# Editing a nanobody against a Salinibacterium thioesterase family protein

The target is a thioesterase family protein from unclassified Salinibacterium, possibly a single domain of it: MDAYGHVNNVEILRLVEEARVRVLWRGDGSVHDVPTAVLDPGTGSTWTVVARLETEYLAQMPYLRQPIDIEVWFGAIGGASFDMSFELFSPAGLVPRVLFARASVTLVTVDAGDGRPTRIPRSYREAWADYTEEPVAFTRRSRG

The starting binder is a nanobody, numbered sequentially along its chain: EVQLVESGGGLVQAGGSLRLSCVASGIPLSDLFLAWYRQPPGNERDWVATIDLLQGLYADSVKGRFTVSRDNAKNTLYLQMNSLEPEDTATYYCWDILNDIWGQGTLVTVSS

The two are predicted to dock like this:
Amino acid sequence: MDAYGHVNNVEILRLVEEARVRVLWRGDGSVHDVPTAVLDPGTGSTWTVVARLETEYLAQMPYLRQPIDIEVWFGAIGGASFDMSFELFSPAGLVPRVLFARASVTLVTVDAGDGRPTRIPRSYREAWADYTEEPVAFTRRSRG
Amino acid sequence: EVQLVESGGGLVQAGGSLRLSCVASGIPLSDLFLAWYRQPPGNERDWVATIDLLQGLYADSVKGRFTVSRDNAKNTLYLQMNSLEPEDTATYYCWDILNDIWGQGTLVTVSS
Repeated sequence: MDAYGHVNNVEILRLVEEARVRVLWRGDGSVHDVPTAVLDPGTGSTWTVVARLETEYLAQMPYLRQPIDIEVWFGAIGGASFDMSFELFSPAGLVPRVLFARASVTLVTVDAGDGRPTRIPRSYREAWADYTEEPVAFTRRSRG
Repeated sequence: EVQLVESGGGLVQAGGSLRLSCVASGIPLSDLFLAWYRQPPGNERDWVATIDLLQGLYADSVKGRFTVSRDNAKNTLYLQMNSLEPEDTATYYCWDILNDIWGQGTLVTVSS
């Protein structure tokens, strides 16, 4: 990290993790959680582990003064696993708009106490359903 | 399609060892997230062990005695069971959590 003039692959994975945490996990109550943030790090009985991570690096990301634009959505939601998709774009308002990277993360729900796999609670499925039925937050149609 | 086939079960005396195999077909083992469960006679399935990307996780009842491992070249997950006790008698299943697929099971009987 310290030797690079550009954002390296490890930092891109960190950005994906930060976006995933914002989407899934409740904060400290001082800011509004998004509707999908149903996991509670303090009191929840359900945790997640990463089962698979896939990335494509499409353009080199320079250090930018403005935050990048990350689009996130849910894919398949199984019994104890679910997918999340990410696209990392140049900051809003910069021209041209550049897609830097794509990521797909597969997560497994586990018991917070002993780590055994658990079924995804119905309330989580319901909170996530509106963000998996439409590709409205994420698109490949930027120039098409 | 994706199939999981367990093998290696049998009759063993207490204190003995067995190695169970779970052979996956239709998908590389590296694309799976696998666990071992067991069903004792007359009881529900209980979690035994999970292998994640980094290490195995184990139920307390088997820690120190059982070890999960994988061989990606053979597309096979293993469960090494040492210091077997009669309470370990069960049908052992592997479960592909990502695709929600179970194997047919392999019976382990531990006699005293």

Every structure and outcome here comes from a model's prediction, not from an experiment.

## 1. L53M and I97Y

The starting design is the first baseline. Its Leu53, in CDR2, has no steady target contact, while Ile97, in CDR3, rests against the target's Ala80, Val108 and Pro117. With L53M and I97Y, predicted binding drops sharply.

The model cannot place this variant with confidence. Tyrosine may be too bulky for that small nonpolar patch, though either edit could be responsible.

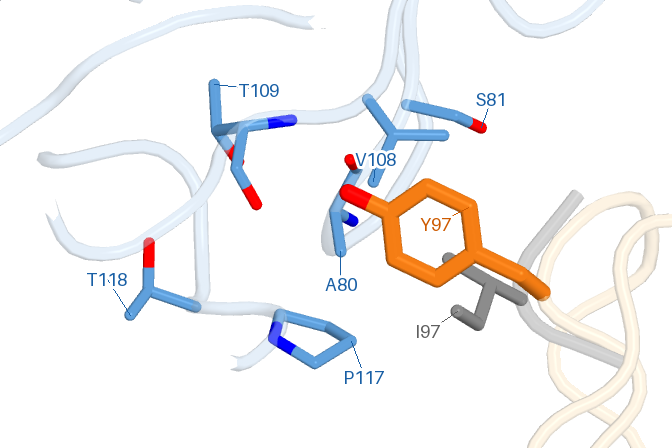
I97Y laid onto the baseline pose near the target's Ala80, Val108 and Pro117, with the old side chain gray, the new one orange and target residues blue. Here and below, any dashes link polar atoms that lie close in one sampled model; a bond that most other predictions lack is treated as absent in the text.

## 2. L53I and I97F

The same binder positions change: the uninvolved Leu53 becomes isoleucine, and the packed Ile97 becomes phenylalanine. The modelled interaction suffers badly.

Again no reliable pose emerges. Phenylalanine lacks tyrosine's hydroxyl, so if position 97 is the cause, the rigid ring is the likelier problem.

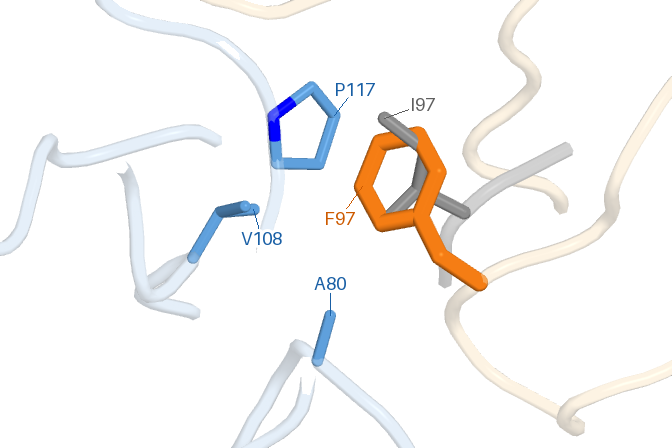
I97F beside the target's Ala80, Val108 and Pro117.

## 3. D31E, Q55G and G56T

Asp31, in the binder's CDR1, makes a backbone hydrogen bond with the target's Arg52. Gln55 and Gly56, in CDR2, make no lasting contact. The predicted call on D31E, Q55G and G56T is better, and this variant becomes the baseline.

Glu31 keeps the bond, and positions 55 and 56 still make no steady contact. Nearby, the binder's Thr50 now meets the target's Pro117, and its Leu57 meets Gly115. Moving the glycine may let CDR2 settle differently, but no edit is isolated.

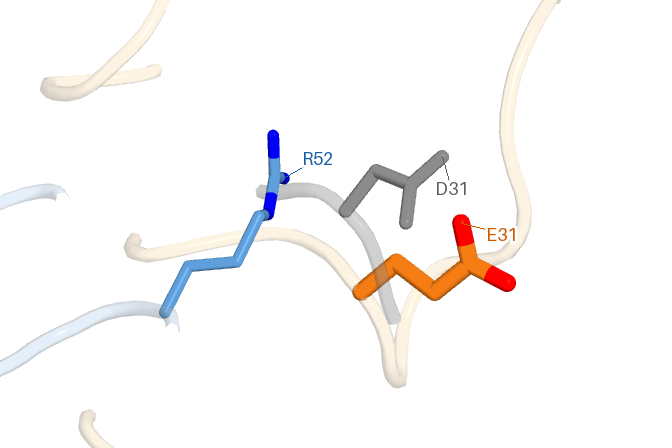
D31E beside the target's Arg52.

## 4. F33A and D52I

Phe33, in CDR1, covers the target's Val49, Ala51 and Val108, while Asp52, in CDR2, has no regular partner. F33A with D52I improves predicted affinity, and both edits join the baseline.

The pose shifts. Ala33 only grazes Ala51 and Val108, and Ile52 takes over the contact with Val49. The binder's Leu53 now lies against the target's Val50, with a hydrogen bond between their backbones. Some packing is lost, including that of binder Ile97 on target Pro117. Removing the ring plausibly lets CDR2 approach the target strand, where isoleucine suits a valine neighbour.

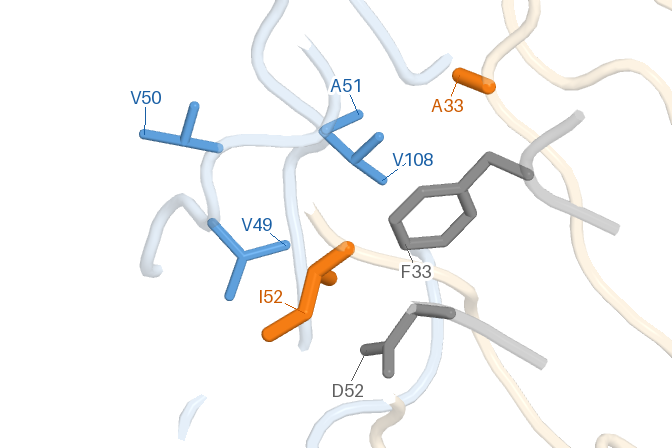
F33A and D52I near the target's Val49, Val50, Ala51 and Val108.

## 5. G26H and I97Y

Gly26, in CDR1, is away from the contacts, and Ile97 now sits on the target's Ala80 and Val108. Following G26H and I97Y, the binder is expected to bind far less tightly.

Its placement is uncertain. A ring at 97 fares poorly with a different companion edit, which strengthens the suspicion of crowding.

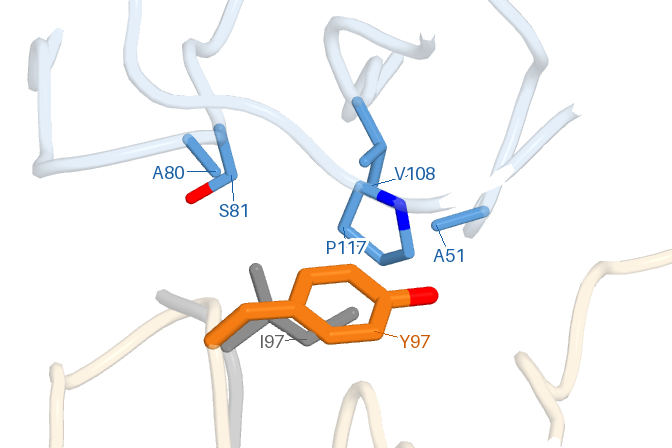
I97Y among the target's Ala51, Ala80, Ser81, Val108 and Pro117.

## 6. A33V and I52D

The binder's Ala33 brushes the target's Ala51 and Val108, and its Ile52 leans on Val49. With A33V and I52D, computed binding falls steeply.

No dependable pose results. Aspartate is tolerated at 52 in the starting design, so the combination may matter: it gives up nonpolar packing, and valine probably cannot replace what Phe33 originally supplied.

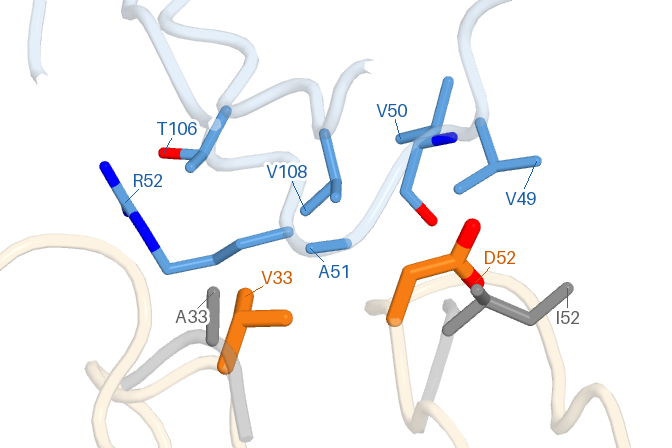
I52D and A33V laid onto the baseline pose near the target's Val49, Ala51 and Val108.

## 7. G26Y and A33S

The binder's Gly26 has no steady contact, and Ala33 only skims the target's Ala51 and Val108. The predicted interaction is essentially unaffected by G26Y and A33S, so the baseline stays.

Tyr26 finds no partner, and Ser33 lightly touches the target's Ala51, Arg52 and Thr106. The binder's Ser30 and Glu31 gain contacts with Arg52, and its Leu53 bonds to Ala51's backbone, but its Trp95 leaves Pro117. Serine is probably small enough to stand in for alanine.

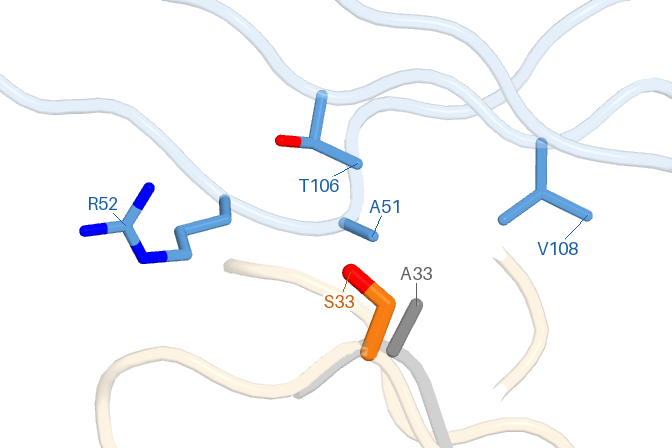
A33S near the target's Ala51, Arg52, Thr106 and Val108.

## 8. L53F and I97F

The binder's Leu53 holds the target's Val50 through packing and a backbone bond, while Ile97 contacts Ala80 and Val108. For L53F with I97F, the model's call is much worse.

It finds no convincing pose. Both rings enter occupied parts of the interface, so either could obstruct the fit.

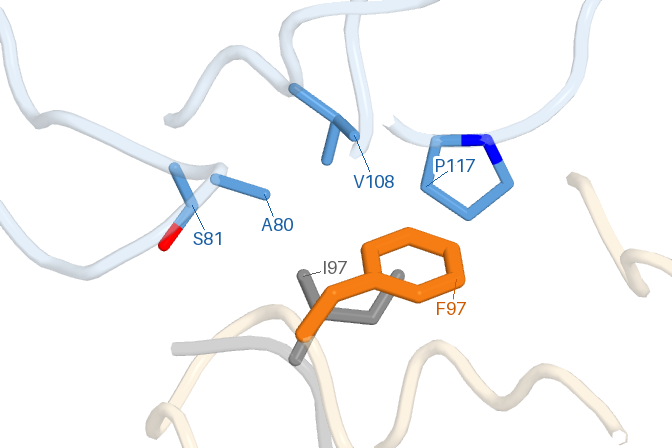
I97F among the target's Ala80, Ser81, Val108 and Pro117.

## 9. L32T, I52D and I97L

Leu32, in CDR1, makes no steady contact; the binder's Ile52 rests on the target's Val49, and Ile97 on Ala80 and Val108. Together, L32T, I52D and I97L greatly weaken predicted affinity.

The binder moves. Thr32 grazes the target's Ala51, Asp52 contacts Val49 and hydrogen-bonds to Val50's backbone, and Leu97 relocates to Val49. In the framework, Asp46 loses its salt bridge to the target's Arg116, and Trp47 leaves Arg116 and Pro117. The new contacts apparently cannot make up for those anchors.

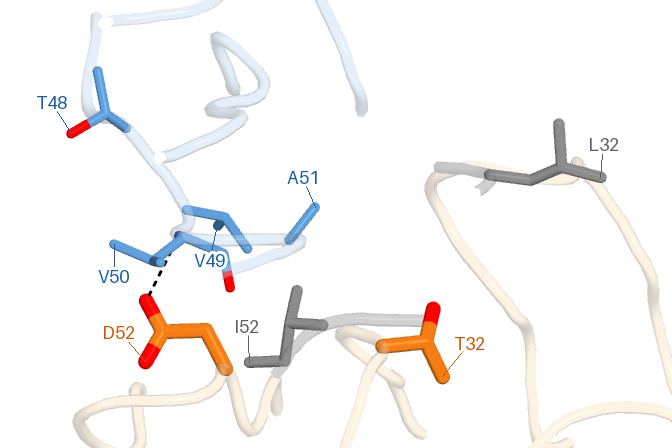
I52D and L32T near the target's Val49, Val50 and Ala51.

## 10. E31Y and I97N

The binder's Glu31 is only just in reach of the target's Arg52, while Ile97 covers Ala80 and Val108. After E31Y and I97N, the binder is predicted to hold the target much more loosely.

The pose is unresolved. Burying a polar amide against alanine and valine is probably costly, although Tyr31 may contribute too.

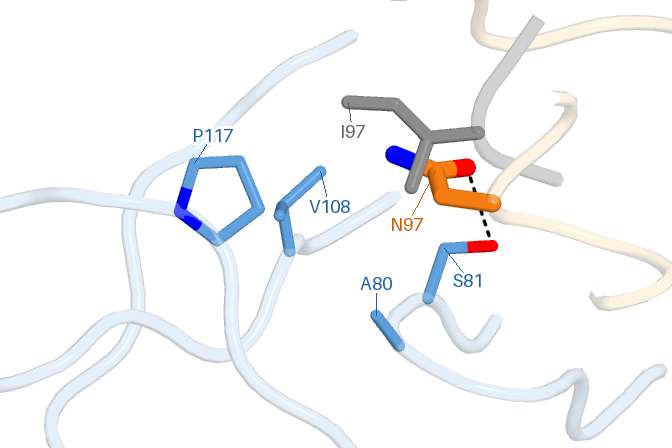
I97N among the target's Ala80, Ser81, Val108 and Pro117.

## 11. I97M and L98N

In CDR3, Ile97 packs against the target's Ala80 and Val108, and Leu98 makes only glancing contact with Gly78, Ser81 and Asp83. With I97M and L98N, predicted binding rises, and both edits enter the baseline.

Met97 reaches Pro117 as well as Ala80 and Val108, and makes backbone hydrogen bonds with Gly79 and Ser81. Asn98 hydrogen-bonds to Ser81 and Asp83. The binder's Trp95 trades the target's Pro117 for Ala80 and Arg119, and its Asp100 settles on Gly79. Flexible methionine seems to suit the nonpolar patch and asparagine its polar rim, though their contributions cannot be separated.

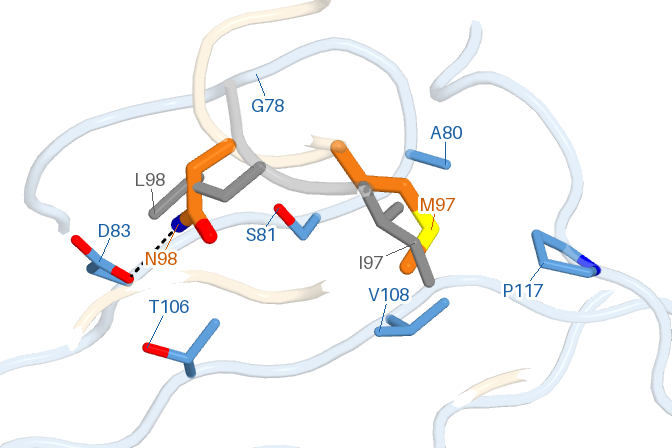
I97M and L98N near the target's Ala80, Ser81, Asp83, Val108 and Pro117.

## 12. P28F and D100S

Pro28, in CDR1, has no stable contact. Asp100, in CDR3, lies against the target's Gly79 and forms a salt bridge with Arg119. The computed interaction suffers heavily from P28F and D100S.

No trustworthy pose remains. Neutral serine cannot keep the charge pair, a likely cost, and replacing proline may also reshape CDR1.

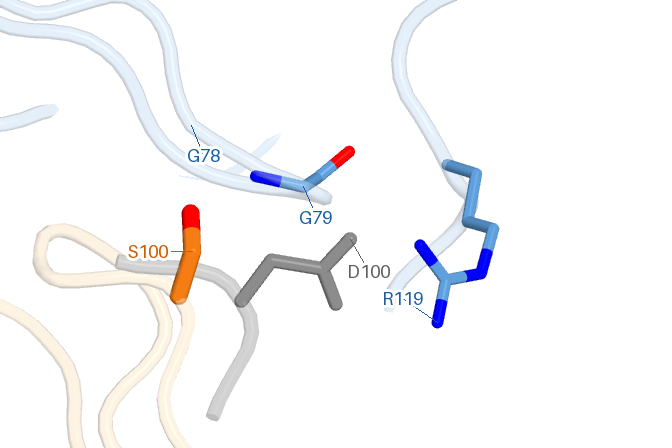
D100S laid onto the baseline pose near the target's Gly78, Gly79 and Arg119.

## 13. I51F and L57F

In CDR2, Ile51 scarcely reaches the target's Ala51, and Leu57 rests on Val49. The predicted verdict on I51F and L57F is far worse.

Neither phenylalanine makes steady contact. The binder's Ile52 gains Ala51, but its Leu53 loses hold of the target's Val50, and its Glu31 loses a baseline salt bridge to Arg141. The rings may push CDR2 out of line with the strand.

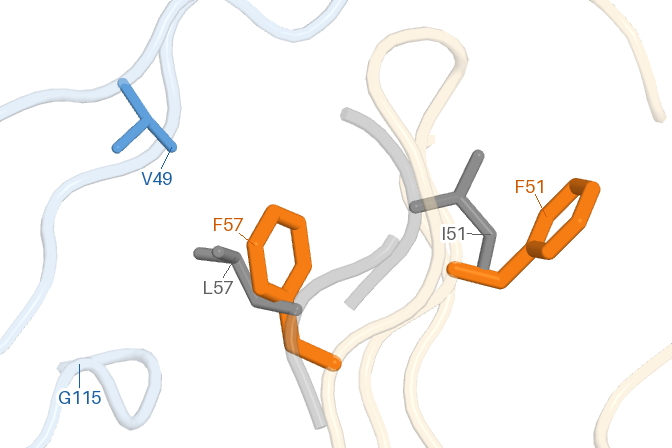
L57F and I51F with the target's Val49 and Gly115.

## 14. E31Y and T50V

The binder's Glu31 pairs with the target's Arg141, and Thr50, in CDR2, sits against Pro117. E31Y with T50V lowers predicted affinity by a wide margin.

Tyr31 packs against Arg52, Arg141 and Ser142 and hydrogen-bonds to Ser142's backbone, while Val50 of the binder keeps the proline contact. Extra packing may be a poor exchange for a negative charge beside arginines, though losing threonine's hydroxyl could also matter.

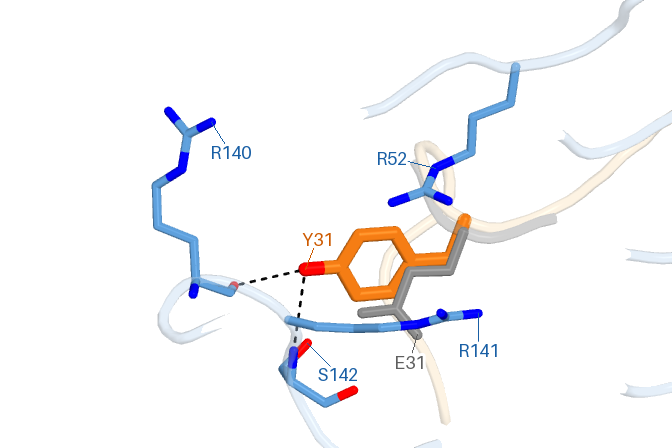
E31Y near the target's Arg52, Arg141 and Ser142.

## 15. T50I and N98A

The binder's Thr50 contacts the target's Pro117, and Asn98 hydrogen-bonds to Ser81 and Asp83. Following T50I and N98A, expected binding is far weaker.

The model settles on no clear pose. Alanine cannot make asparagine's side-chain bonds, and isoleucine adds bulk while removing a hydroxyl; either could explain the loss.

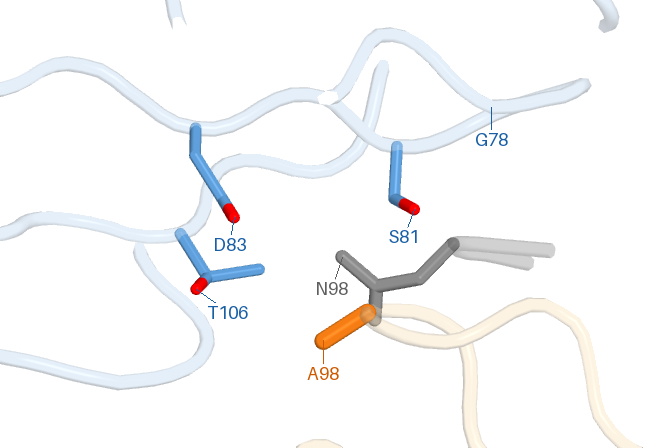
N98A near the target's Gly78, Ser81, Asp83 and Thr106.

## 16. T50I and D100Q

The binder's Thr50 rests on the target's Pro117, while Asp100 touches Gly79 and pairs with Arg119. With T50I and D100Q, modelled binding drops a long way.

The pose is again uncertain. Glutamine, like serine, removes the charge at 100, but T50I also recurs, so the blame stays open.

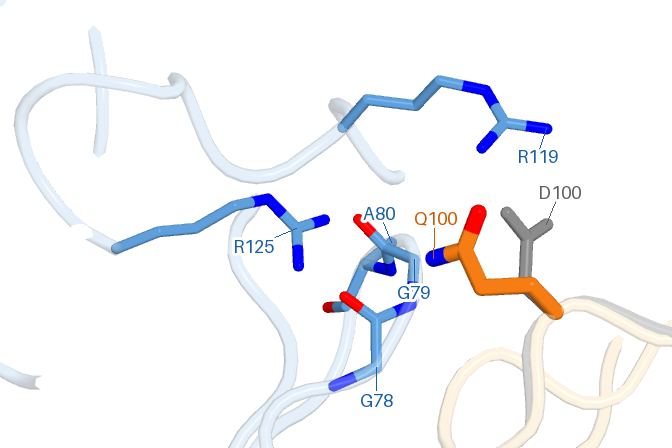
D100Q laid onto the baseline pose near the target's Gly79, Ala80 and Arg119.

## 17. S30E and L57M

Ser30, in CDR1, brushes the target's Arg52, and the binder's Leu57 packs against Val49. The predicted interaction suffers with S30E and L57M, though less severely than in the other unfavorable variants.

Glu30 makes a backbone hydrogen bond with Arg52, and Met57 moves to the target's Gly115. The binder's Glu31 loses Arg141, and its Thr50 loses Pro117. These losses probably outweigh the new bond.

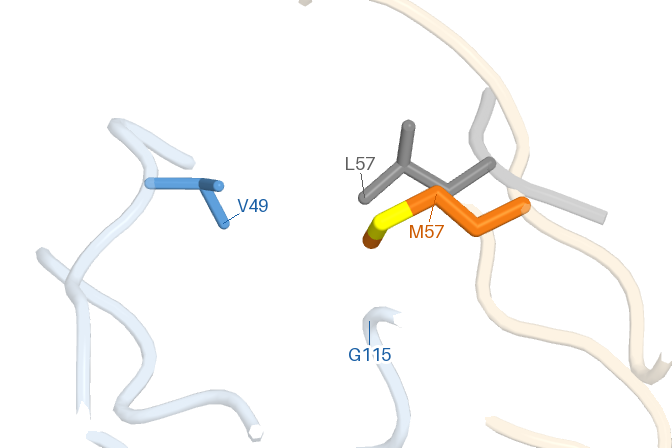
L57M near the target's Val49 and Gly115.

## 18. I27L, A33M and L53V

In CDR1, Ile27 grazes the target's Gly144, and Ala33 lightly touches Ala51, Ser81, Thr106 and Val108. The binder's Leu53 bonds to Val50's backbone and packs against the target's Val50, Arg52 and Leu53. The computed call on I27L, A33M and L53V is much worse.

Leu27 has no steady contact, Met33 presses on the target's Arg52 and Thr106, and Val53 contacts Val50 and Ala51, moving its backbone bond to Ala51. The salt bridge from binder Glu31 to Arg141 disappears. Methionine may displace CDR1, while the shorter valine covers less of the strand.

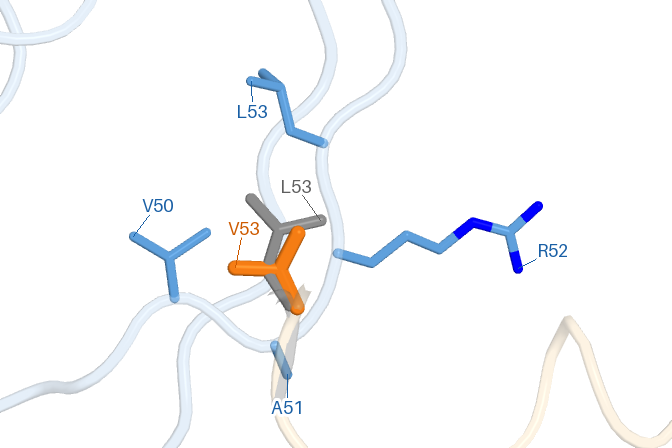
L53V beside the target's Val50, Ala51, Arg52 and Leu53.

## What the predictions favor

The best design is variant 11, carrying D31E, F33A, D52I, Q55G, G56T, I97M and L98N: EVQLVESGGGLVQAGGSLRLSCVASGIPLSELALAWYRQPPGNERDWVATIILLGTLYADSVKGRFTVSRDNAKNTLYLQMNSLEPEDTATYYCWDMNNDIWGQGTLVTVSS

It is predicted to bind far better than the start, and the model is moderately confident in its interface.

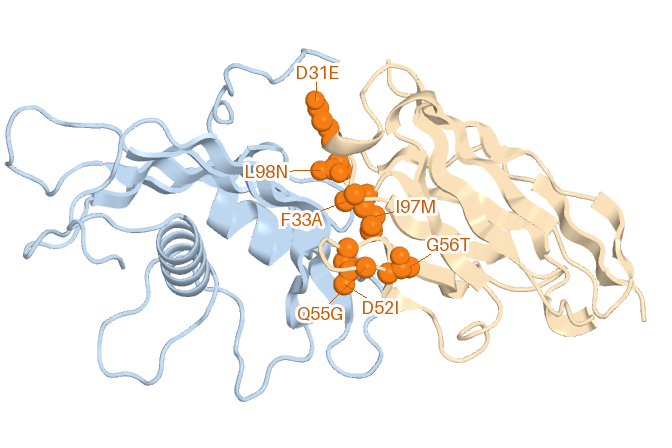
The final complex, with the target pale blue, the binder pale orange and side chains that differ from the start as orange spheres.

The predictions favor aliphatic side chains along the target strand that begins at Val49. The binder's Ile52 and Leu57 cover Val49, and its Leu53 packs against Val50 while pairing with its backbone. A small alanine or serine at binder position 33 appears to leave room for this approach.

In CDR3, they favor a flexible nonpolar residue at 97, methionine here, for the target's Ala80, Val108 and Pro117, followed by asparagine at 98 for Ser81 and Asp83. The binder's Trp47 and Thr50 also cover Pro117, and its Trp95 lies against Gly79, Ala80 and Arg119. Acidic binder residues meet the target's arginines: Glu31 with Arg141, Asp46 with Arg116, and Asp100 with Arg119.

The changes to avoid appear to be aromatic rings or asparagine at 97, phenylalanine at 51, 53 or 57, aspartate at 52 once 33 is small, valine or isoleucine at 50, alanine at 98, and loss of charge at 31 or 100. Because every variant combines edits, these preferences are inferences from patterns across the predictions.